# Fitting a nanobody to a bacterial DUF7508 domain

The site on this bacterial DUF7508 domain-containing protein posed a mixed chemical problem. Its helices and loops set aromatic rings and small nonpolar residues among arginines and aspartates, so a binder had to cover greasy surface while accommodating the charges beside it.

Target sequence: MPIRKPWISFDPSQLRRLPAALGVYELGDEEGNVIYIGCAGGRDAFGLRGRIAHHFDPAQESNPVIRERARLYRYEVNSSYMTRWSELLTLYREEHGRLPEGNEAAPGELPPLGRFHWTRQG

Starting nanobody: QVQLQESGGGLVQAGGSLRLSCAASAAISSSDDVGWYRQAPGKERAAAAAALSGWPPQAADSVKGRFTISRDNAKNTVYLQMNSLKPEDTAVYYCAALRLGSIVRFYWGQGTQVTVSS

A model of the two together, with the target as the first chain:
Amino acid sequence: MPIRKPWISFDPSQLRRLPAALGVYELGDEEGNVIYIGCAGGRDAFGLRGRIAHHFDPAQESNPVIRERARLYRYEVNSSYMTRWSELLTLYREEHGRLPEGNEAAPGELPPLGRFHWTRQG
Amino acid sequence: QVQLQESGGGLVQAGGSLRLSCAASAAISSSDDVGWYRQAPGKERAAAAAALSGWPPQAADSVKGRFTISRDNAKNTVYLQMNSLKPEDTAVYYCAALRLGSIVRFYWGQGTQVTVSS
Repeated sequence: MPIRKPWISFDPSQLRRLPAALGVYELGDEEGNVIYIGCAGGRDAFGLRGRIAHHFDPAQESNPVIRERARLYRYEVNSSYMTRWSELLTLYREEHGRLPEGNEAAPGELPPLGRFHWTRQG
Repeated sequence: QVQLQESGGGLVQAGGSLRLSCAASAAISSSDDVGWYRQAPGKERAAAAAALSGWPPQAADSVKGRFTISRDNAKNTVYLQMNSLKPEDTAVYYCAALRLGSIVRFYWGQGTQVTVSS
């Protein structure tokens, strides 16, 4: 199941509304196209808040697709973030024939994407 | 630049308690986020507890009800109260801060060892 939430425009003054929870997120360009699918795990300082904030800091964001194009985000709190992250990437690849451009720009940041199956429906 | 230094680690028996302190070299405002992370031997660093501006304190499920984060902004100090300690809580504990403003800045401490013997 894709994330079915409205896009949120990035605004530094609104970052305090982001939870520090574990979960998954998508970054969008100004037209609302998904350009990156990521997750916030226990390794990530301040969970979803920290991960999303990092992406929108041009001094710290090394991914050129994200740094140049990211304008929007949306997220889902989910303690099973690794499975959910793999699921979202797999769904995107099945629909578009490729991963989001931001994920392709950073292939070392991908989960194992072998023959992932939709386990939640089984 | 802010520097964070942890203290209060050590050896403790299972069921015991410790309080970790994290001293900041410059003011930490009420609008900054603070948190504690830990890295057990052979594992990746993971969140233990966080105090976010505008939110109730949060704790990881594995330590919920046992660990409590607090801060004293007048002393530029963040605390982690750890109760009912278990051997699996053995780790290096790191203090972290996130400054949210026109730019985003992350700060990490050097770590303090906590060892829980059975």

Numbering ran sequentially along each chain, not by an antibody scheme. All structures and outcomes were computed, and none was checked by experiment. Each mutant was built on the best design so far, the incumbent, and compared with it. Substitutions were always in the nanobody.

## 1. D33G, L52M, S53N and A97V

With these substitutions the modelled interface deteriorated, and the starting design stayed. Asp33 in CDR1 had formed a salt bridge with the target's Arg49, Ser53 in CDR2 had bonded to that arginine through its backbone, and Leu52 had lain against Ala20 and Phe46. Ala97 had only grazed Phe46. Glycine could not keep the salt bridge, but the mutant had no reliable pose and the cause remained open.

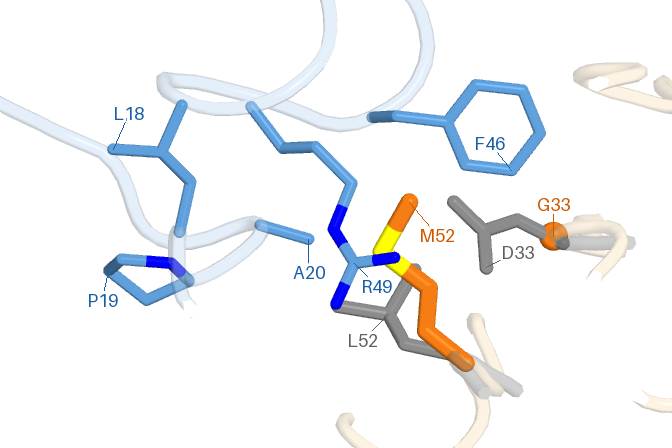
L52M and D33G overlaid on the earlier pose, with old side chains gray, new ones orange and target residues, including Ala20, Phe46 and Arg49, blue. The close-ups each come from a single predicted structure, whose polar contacts are dashed; only those that persist from model to model count as bonds in the text.

## 2. S31Q

S31Q left the modelled interaction essentially unchanged and was not kept. Ser31 in CDR1 had hardly reached the target's Arg16, whereas glutamine hydrogen-bonded to it through side chain and backbone. Meanwhile the binder's Phe106 lost contact with Gly50. Exposed hydrogen bonds compete with water, which may explain why they added so little.

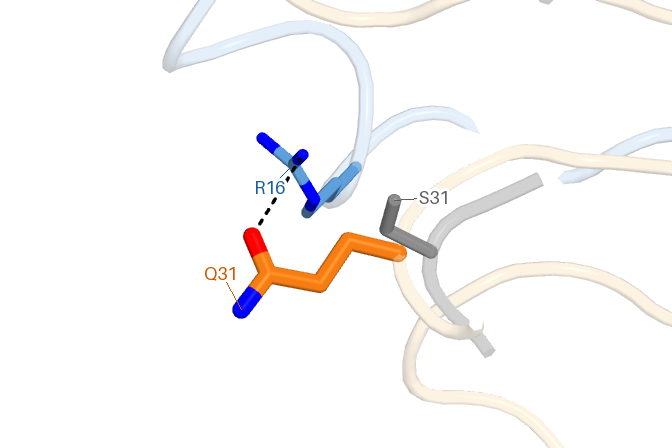
S31Q beside the target's Arg16.

## 3. L100I

L100I was computed to be favorable and became the incumbent. Leu100 in CDR3 had rested on the target's Leu15. Isoleucine kept that contact, added Arg16 and bonded to it through the binder's backbone, although the binder's Phe106 left Phe46. Branching nearer the backbone probably suited this helical surface.

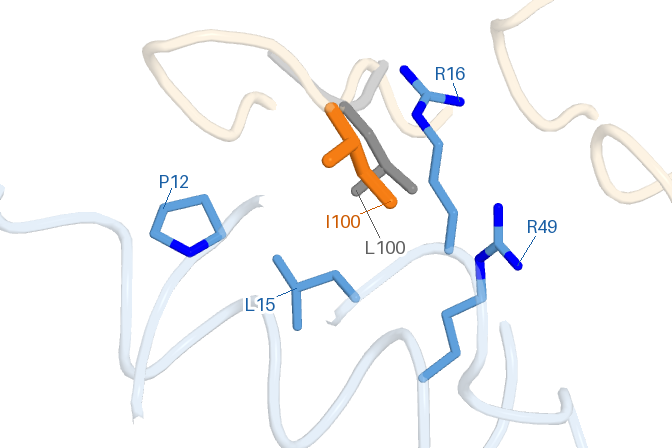
L100I with the target's Pro12, Leu15, Arg16 and Arg49.

## 4. L52E

The modelled interaction got weaker with L52E, which was dropped. Leu52 had touched the target's Ala20, Phe46 and Arg49, but glutamate retained only Ala20. The binder's Ser53 gained a bond to Arg16, while Ile100 lost its own and CDR3 lost contacts with Ala53. A carboxylate was probably a poor cover for the Phe46 ring, even with an arginine nearby.

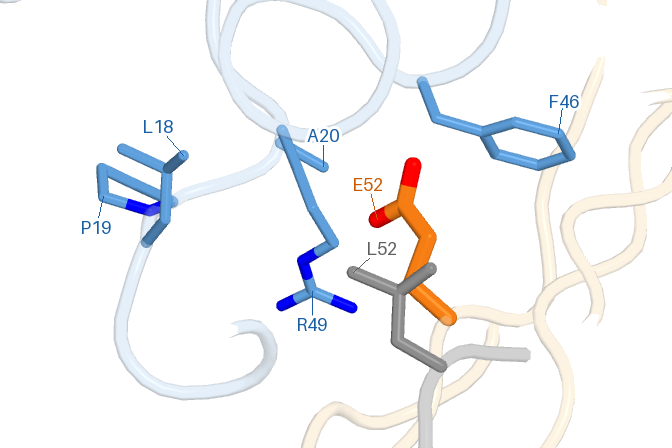
L52E with the target's Ala20, Phe46 and Arg49.

## 5. D33S, W55G, Q58K and F106W

Together these made no appreciable difference to the modelled interface and were set aside. Ser33 stayed on the target's Phe46 without the Arg49 salt bridge, and Gly55 gave up tryptophan's contacts with Leu18 and Pro19. However, Lys58 in CDR2 bonded to the backbone of Ala20, which glutamine had merely brushed. Trp106 in CDR3 left Ala53 but extended to Phe46, Asp57 and Gln60. Gains and losses may have cancelled.

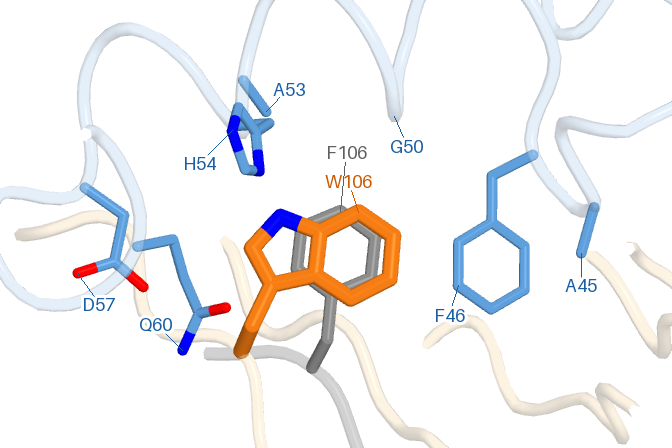
F106W with the target's Phe46, Gly50, His54, Asp57 and Gln60.

## 6. D33N, Q58K, S102T and F106W

The modelled interface improved with this set, which became the incumbent. Asn33 stayed on the target's Phe46 and replaced the Arg49 salt bridge with a hydrogen bond. Lys58 again bonded to Ala20, and Thr102 just reached Pro12. Trp106 covered Phe46, Gly50, His54 and Gln60, its backbone bonding to Asp57. The binder's framework also gained a backbone pairing with Arg43.

Unlike the previous mutant, this one kept Trp55 and a bond from position 33 to Arg49. Either may have mattered, but no substitution could be credited alone.

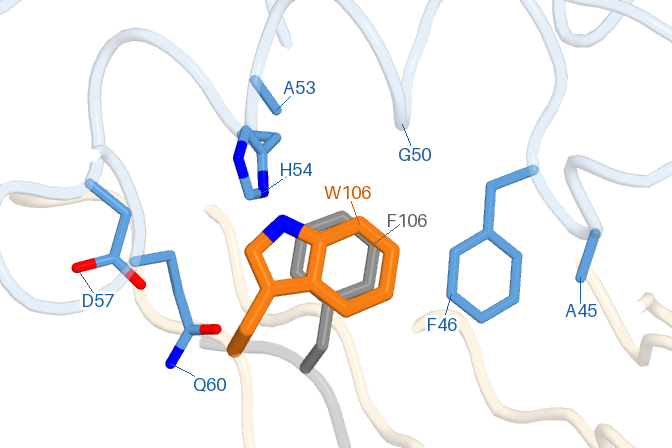
F106W among the target's Phe46, Gly50, His54, Asp57 and Gln60.

## 7. G35D, L52D, L98N and G101A

This combination was computed to be strongly unfavorable, and the incumbent stood. The binder's Leu52 and Leu98 had flanked the target's Phe46, with Gly35 at its edge, while the backbone of Gly101 had bonded to Arg16. No dependable pose emerged. Surrounding a phenyl ring with charged and polar groups was a plausible cause.

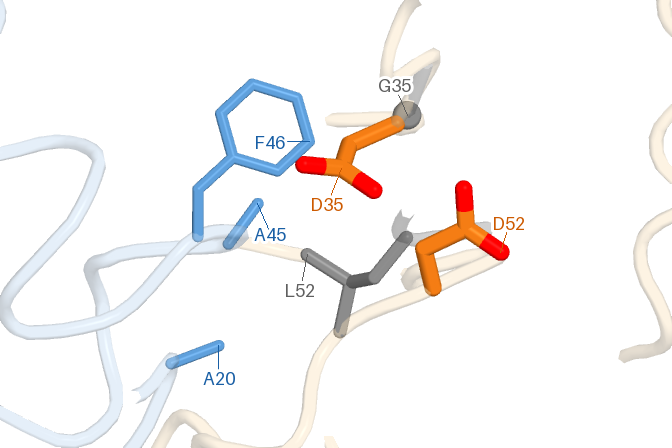
L52D and G35D overlaid on the earlier pose, near the target's Ala20, Ala45 and Phe46.

## 8. A50M, W55I, K58Q and V104L

Here the modelled interaction got much weaker, and the mutant was discarded. The binder's Ala50 had sat against the target's Ala45 and Phe46, Trp55 and Lys58 had engaged the Pro19–Ala20 loop, and Val104 had met Phe10, Ala53 and Asp57. Larger side chains at 50 and 104 may have crowded the interface, but the model could not place the mutant with confidence.

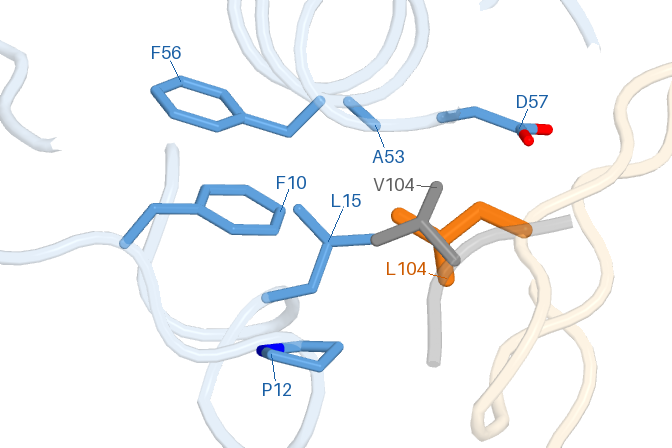
V104L with the target's Phe10, Ala53, Phe56 and Asp57.

## 9. W55F

W55F made the modelled interface deteriorate sharply and was rejected. Like tryptophan, phenylalanine lay on the target's Pro19 and Ala20, and it also reached Arg49. The binder's Val104 lost Asp57. These small shifts did not explain the result, especially since glycine had been tolerated here in another combination.

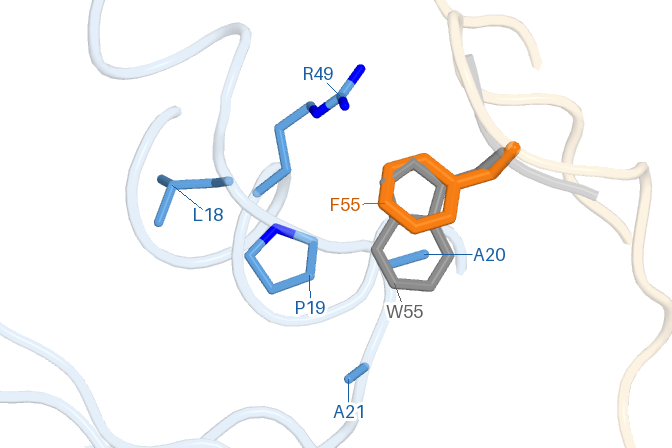
W55F with the target's Pro19, Ala20 and Arg49.

## 10. R105H

R105H was computed to be highly unfavorable, so arginine stayed. This CDR3 residue had lightly touched the target's Asp57, while histidine made no lasting contact, and the binder's Ala47 lost Arg43. Removing a positive charge near an aspartate may have hurt, though the contacts hardly accounted for so large an effect.

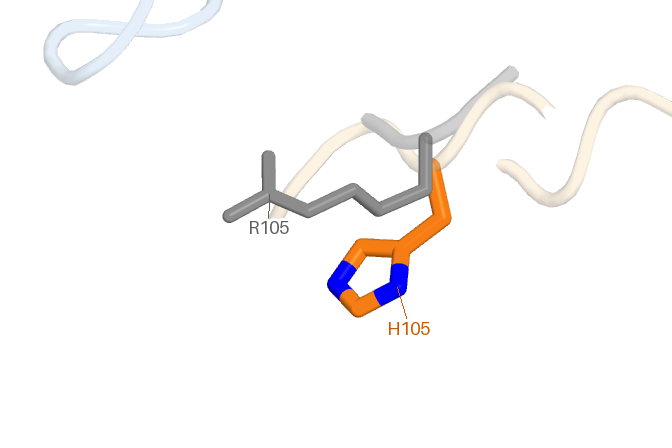
R105H with the old binder overlaid on the new pose and no target residue close enough to draw.

## 11. V104R

The modelled interaction weakened greatly with V104R, which was not retained. Valine had nestled against the target's Phe10, Ala53 and Asp57, and the mutant had no trustworthy pose. Although arginine might have paired with Asp57, it was probably too long and polar for this spot.

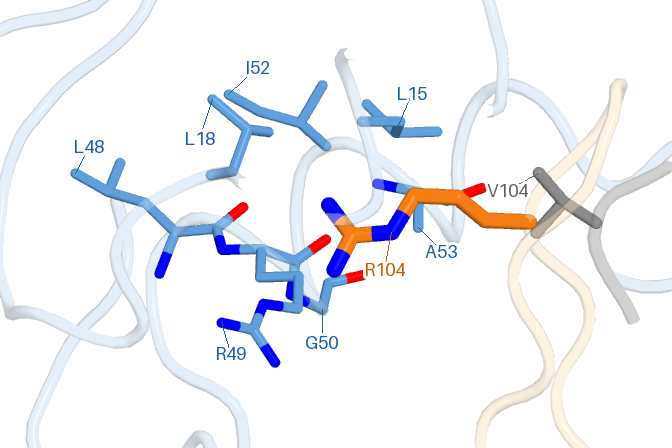
V104R overlaid on the earlier pose, near the target's Leu15, Arg49 and Ala53.

## 12. V34L

V34L was computed to be roughly neutral, and the incumbent remained. Both side chains at this CDR1 position only skimmed the target's Phe46, so extra bulk apparently had little to cover. A new bond from the binder's Lys58 to the backbone of Ala45 brought no clear benefit.

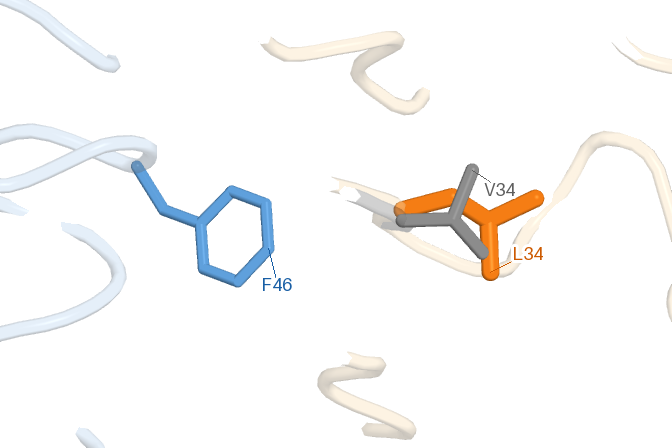
V34L near the target's Phe46.

## 13. N33K, L52I, I100R and V104L

The modelled interface deteriorated severely with this group, and it was not adopted. The binder's Asn33 and Ile100 had both contacted the target's Arg49, and Ile100 also Arg16. Leu52 had covered Ala20 and Phe46, and Val104 had met Phe10 and Ala53. New positive charges beside the arginines may have been repelled, although no credible pose was available to test that idea.

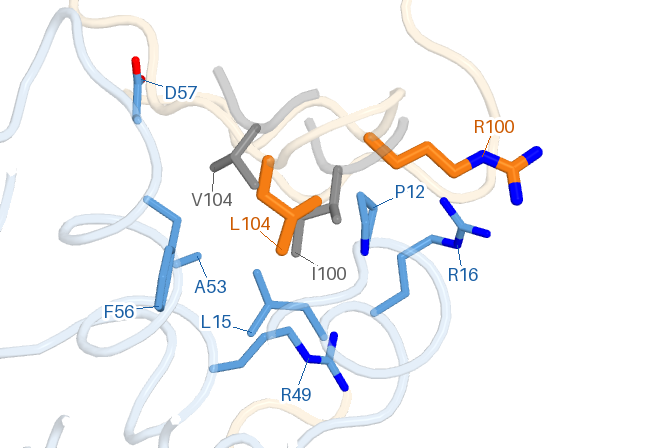
V104L and I100R overlaid on the earlier pose, near the target's Leu15, Arg16, Arg49 and Ala53.

## 14. L52I

On its own, L52I made the modelled interaction stronger and became the incumbent. Isoleucine touched the target's Ala20 and Phe46 just as leucine had, while the binder's Ala47 lost Arg43. The contacts did not explain the gain, though a closer nonpolar fit was possible. The previous mutant had thus concealed a useful substitution.

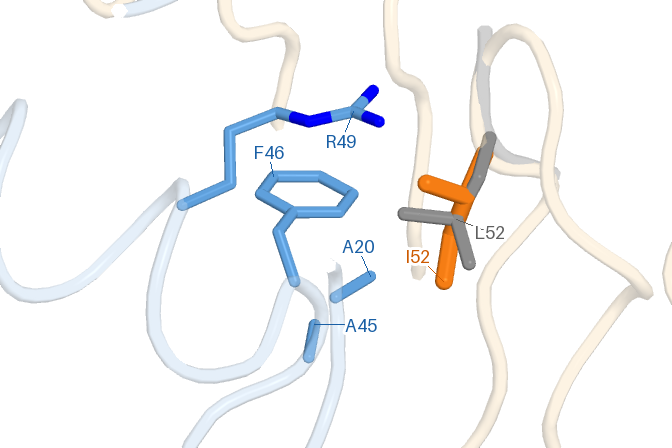
L52I with the target's Ala20, Ala45, Phe46 and Arg49.

## 15. R105L

R105L was computed to be unfavorable and was left behind. In the new incumbent, Arg105 formed a salt bridge with the target's Asp57, which leucine scarcely reached. Together with the histidine result, this suggested that a long, positive side chain suited the position.

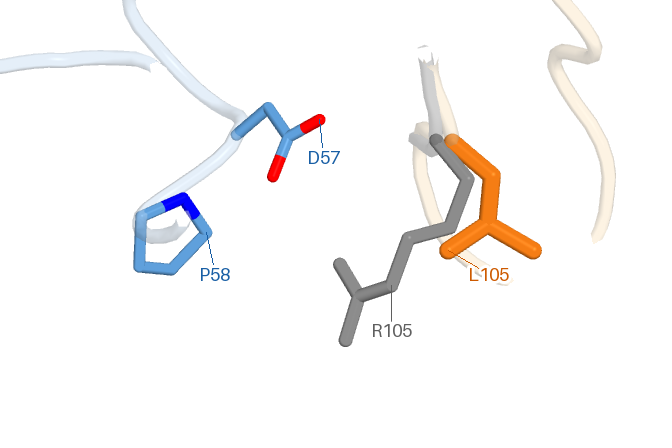
R105L beside the target's Asp57 and Pro58.

## 16. G35V, I100V, I103Q and R105L

These substitutions left the modelled interaction far weaker, and none was kept. They added bulk near the target's Phe46, shortened the side chain spanning Pro12, Leu15, Arg16 and Arg49, and removed the Asp57 salt bridge. The binder's Ile103 had made no persistent contact. The pose was uncertain, and only R105L had been tested alone.

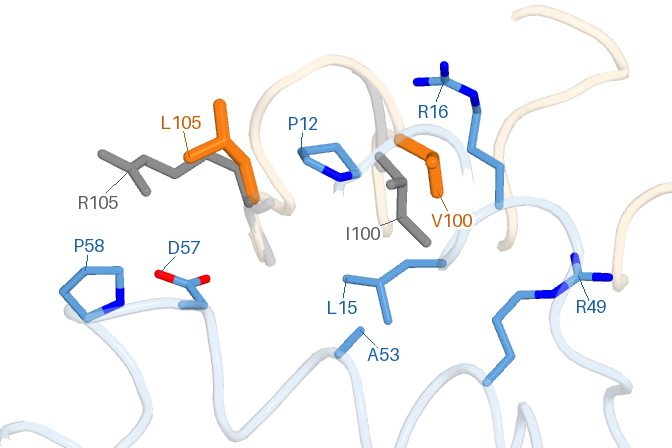
I100V and R105L overlaid on the earlier pose, near the target's Leu15, Arg16, Arg49 and Asp57.

## 17. I100W

With I100W the modelled interface deteriorated, so isoleucine stayed. Tryptophan kept the target's Leu15, Arg16 and Arg49 and gained Ala53, but lost Pro12. The backbone bonds from binder positions 100 and 101 to Arg16 disappeared, as did Val104's contacts with Ala53 and Asp57. The large ring probably displaced the loop.

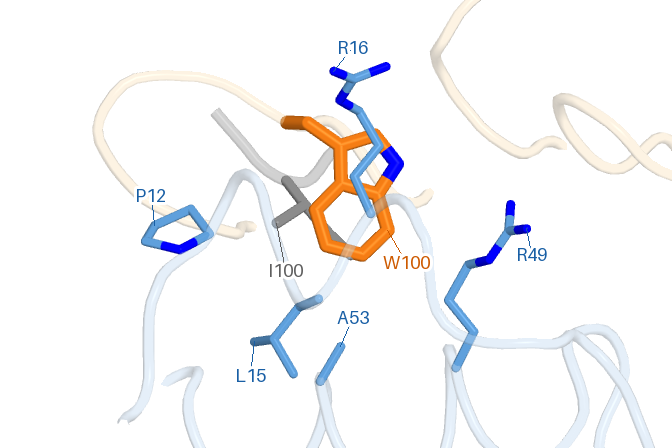
I100W with the old binder overlaid on the new pose, near the target's Pro12, Leu15, Arg16, Arg49 and Ala53.

## 18. N33H

N33H was computed to be very unfavorable and was rejected. Asparagine had lain against the target's Phe46 while bonding to Arg49, and histidine yielded no convincing pose. Its ring may have been too bulky where aspartate, asparagine and serine had fitted.

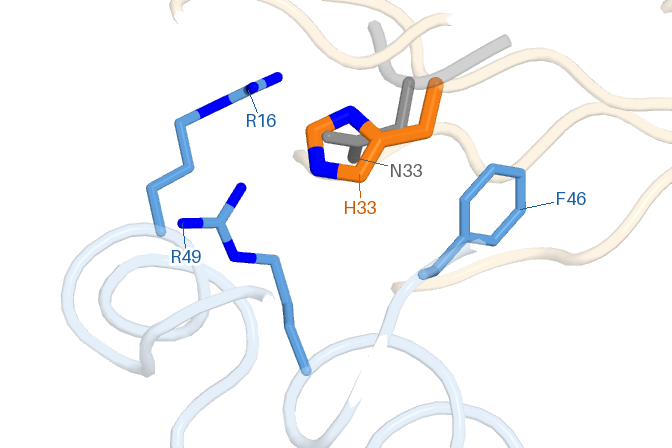
N33H with the target's Arg16, Phe46 and Arg49.

## What the predictions favored

The best design was mutant 14, carrying D33N, L52I, Q58K, L100I, S102T and F106W. Its interface was confidently predicted, and its modelled interaction was much stronger than the starting design's.

Final nanobody: QVQLQESGGGLVQAGGSLRLSCAASAAISSSDNVGWYRQAPGKERAAAAAAISGWPPKAADSVKGRFTISRDNAKNTVYLQMNSLKPEDTAVYYCAALRIGTIVRWYWGQGTQVTVSS

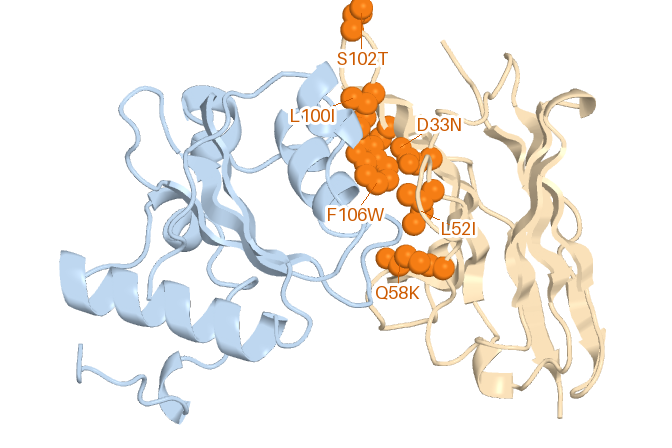
The final complex, with the target pale blue, the binder pale orange and side chains that differ from the start as orange spheres.

The predictions favored a largely nonpolar enclosure for the target's Phe46, built from the binder's Ala50, Ile52, Leu98 and Trp106, with a small polar residue at 33 bonding to Arg49. In CDR3, they preferred isoleucine at 100 against Leu15 and Arg16, a compact valine at 104, and arginine at 105 opposite Asp57. Tryptophan at 55 fared much better than phenylalanine on the Pro19–Ala20 loop, while Lys58 and Trp106 were supported only in combination.

The changes to avoid, by these predictions, were a negative charge at 52, a ring at 33 or 100, a long charged side chain at 104, and loss of the arginine at 105.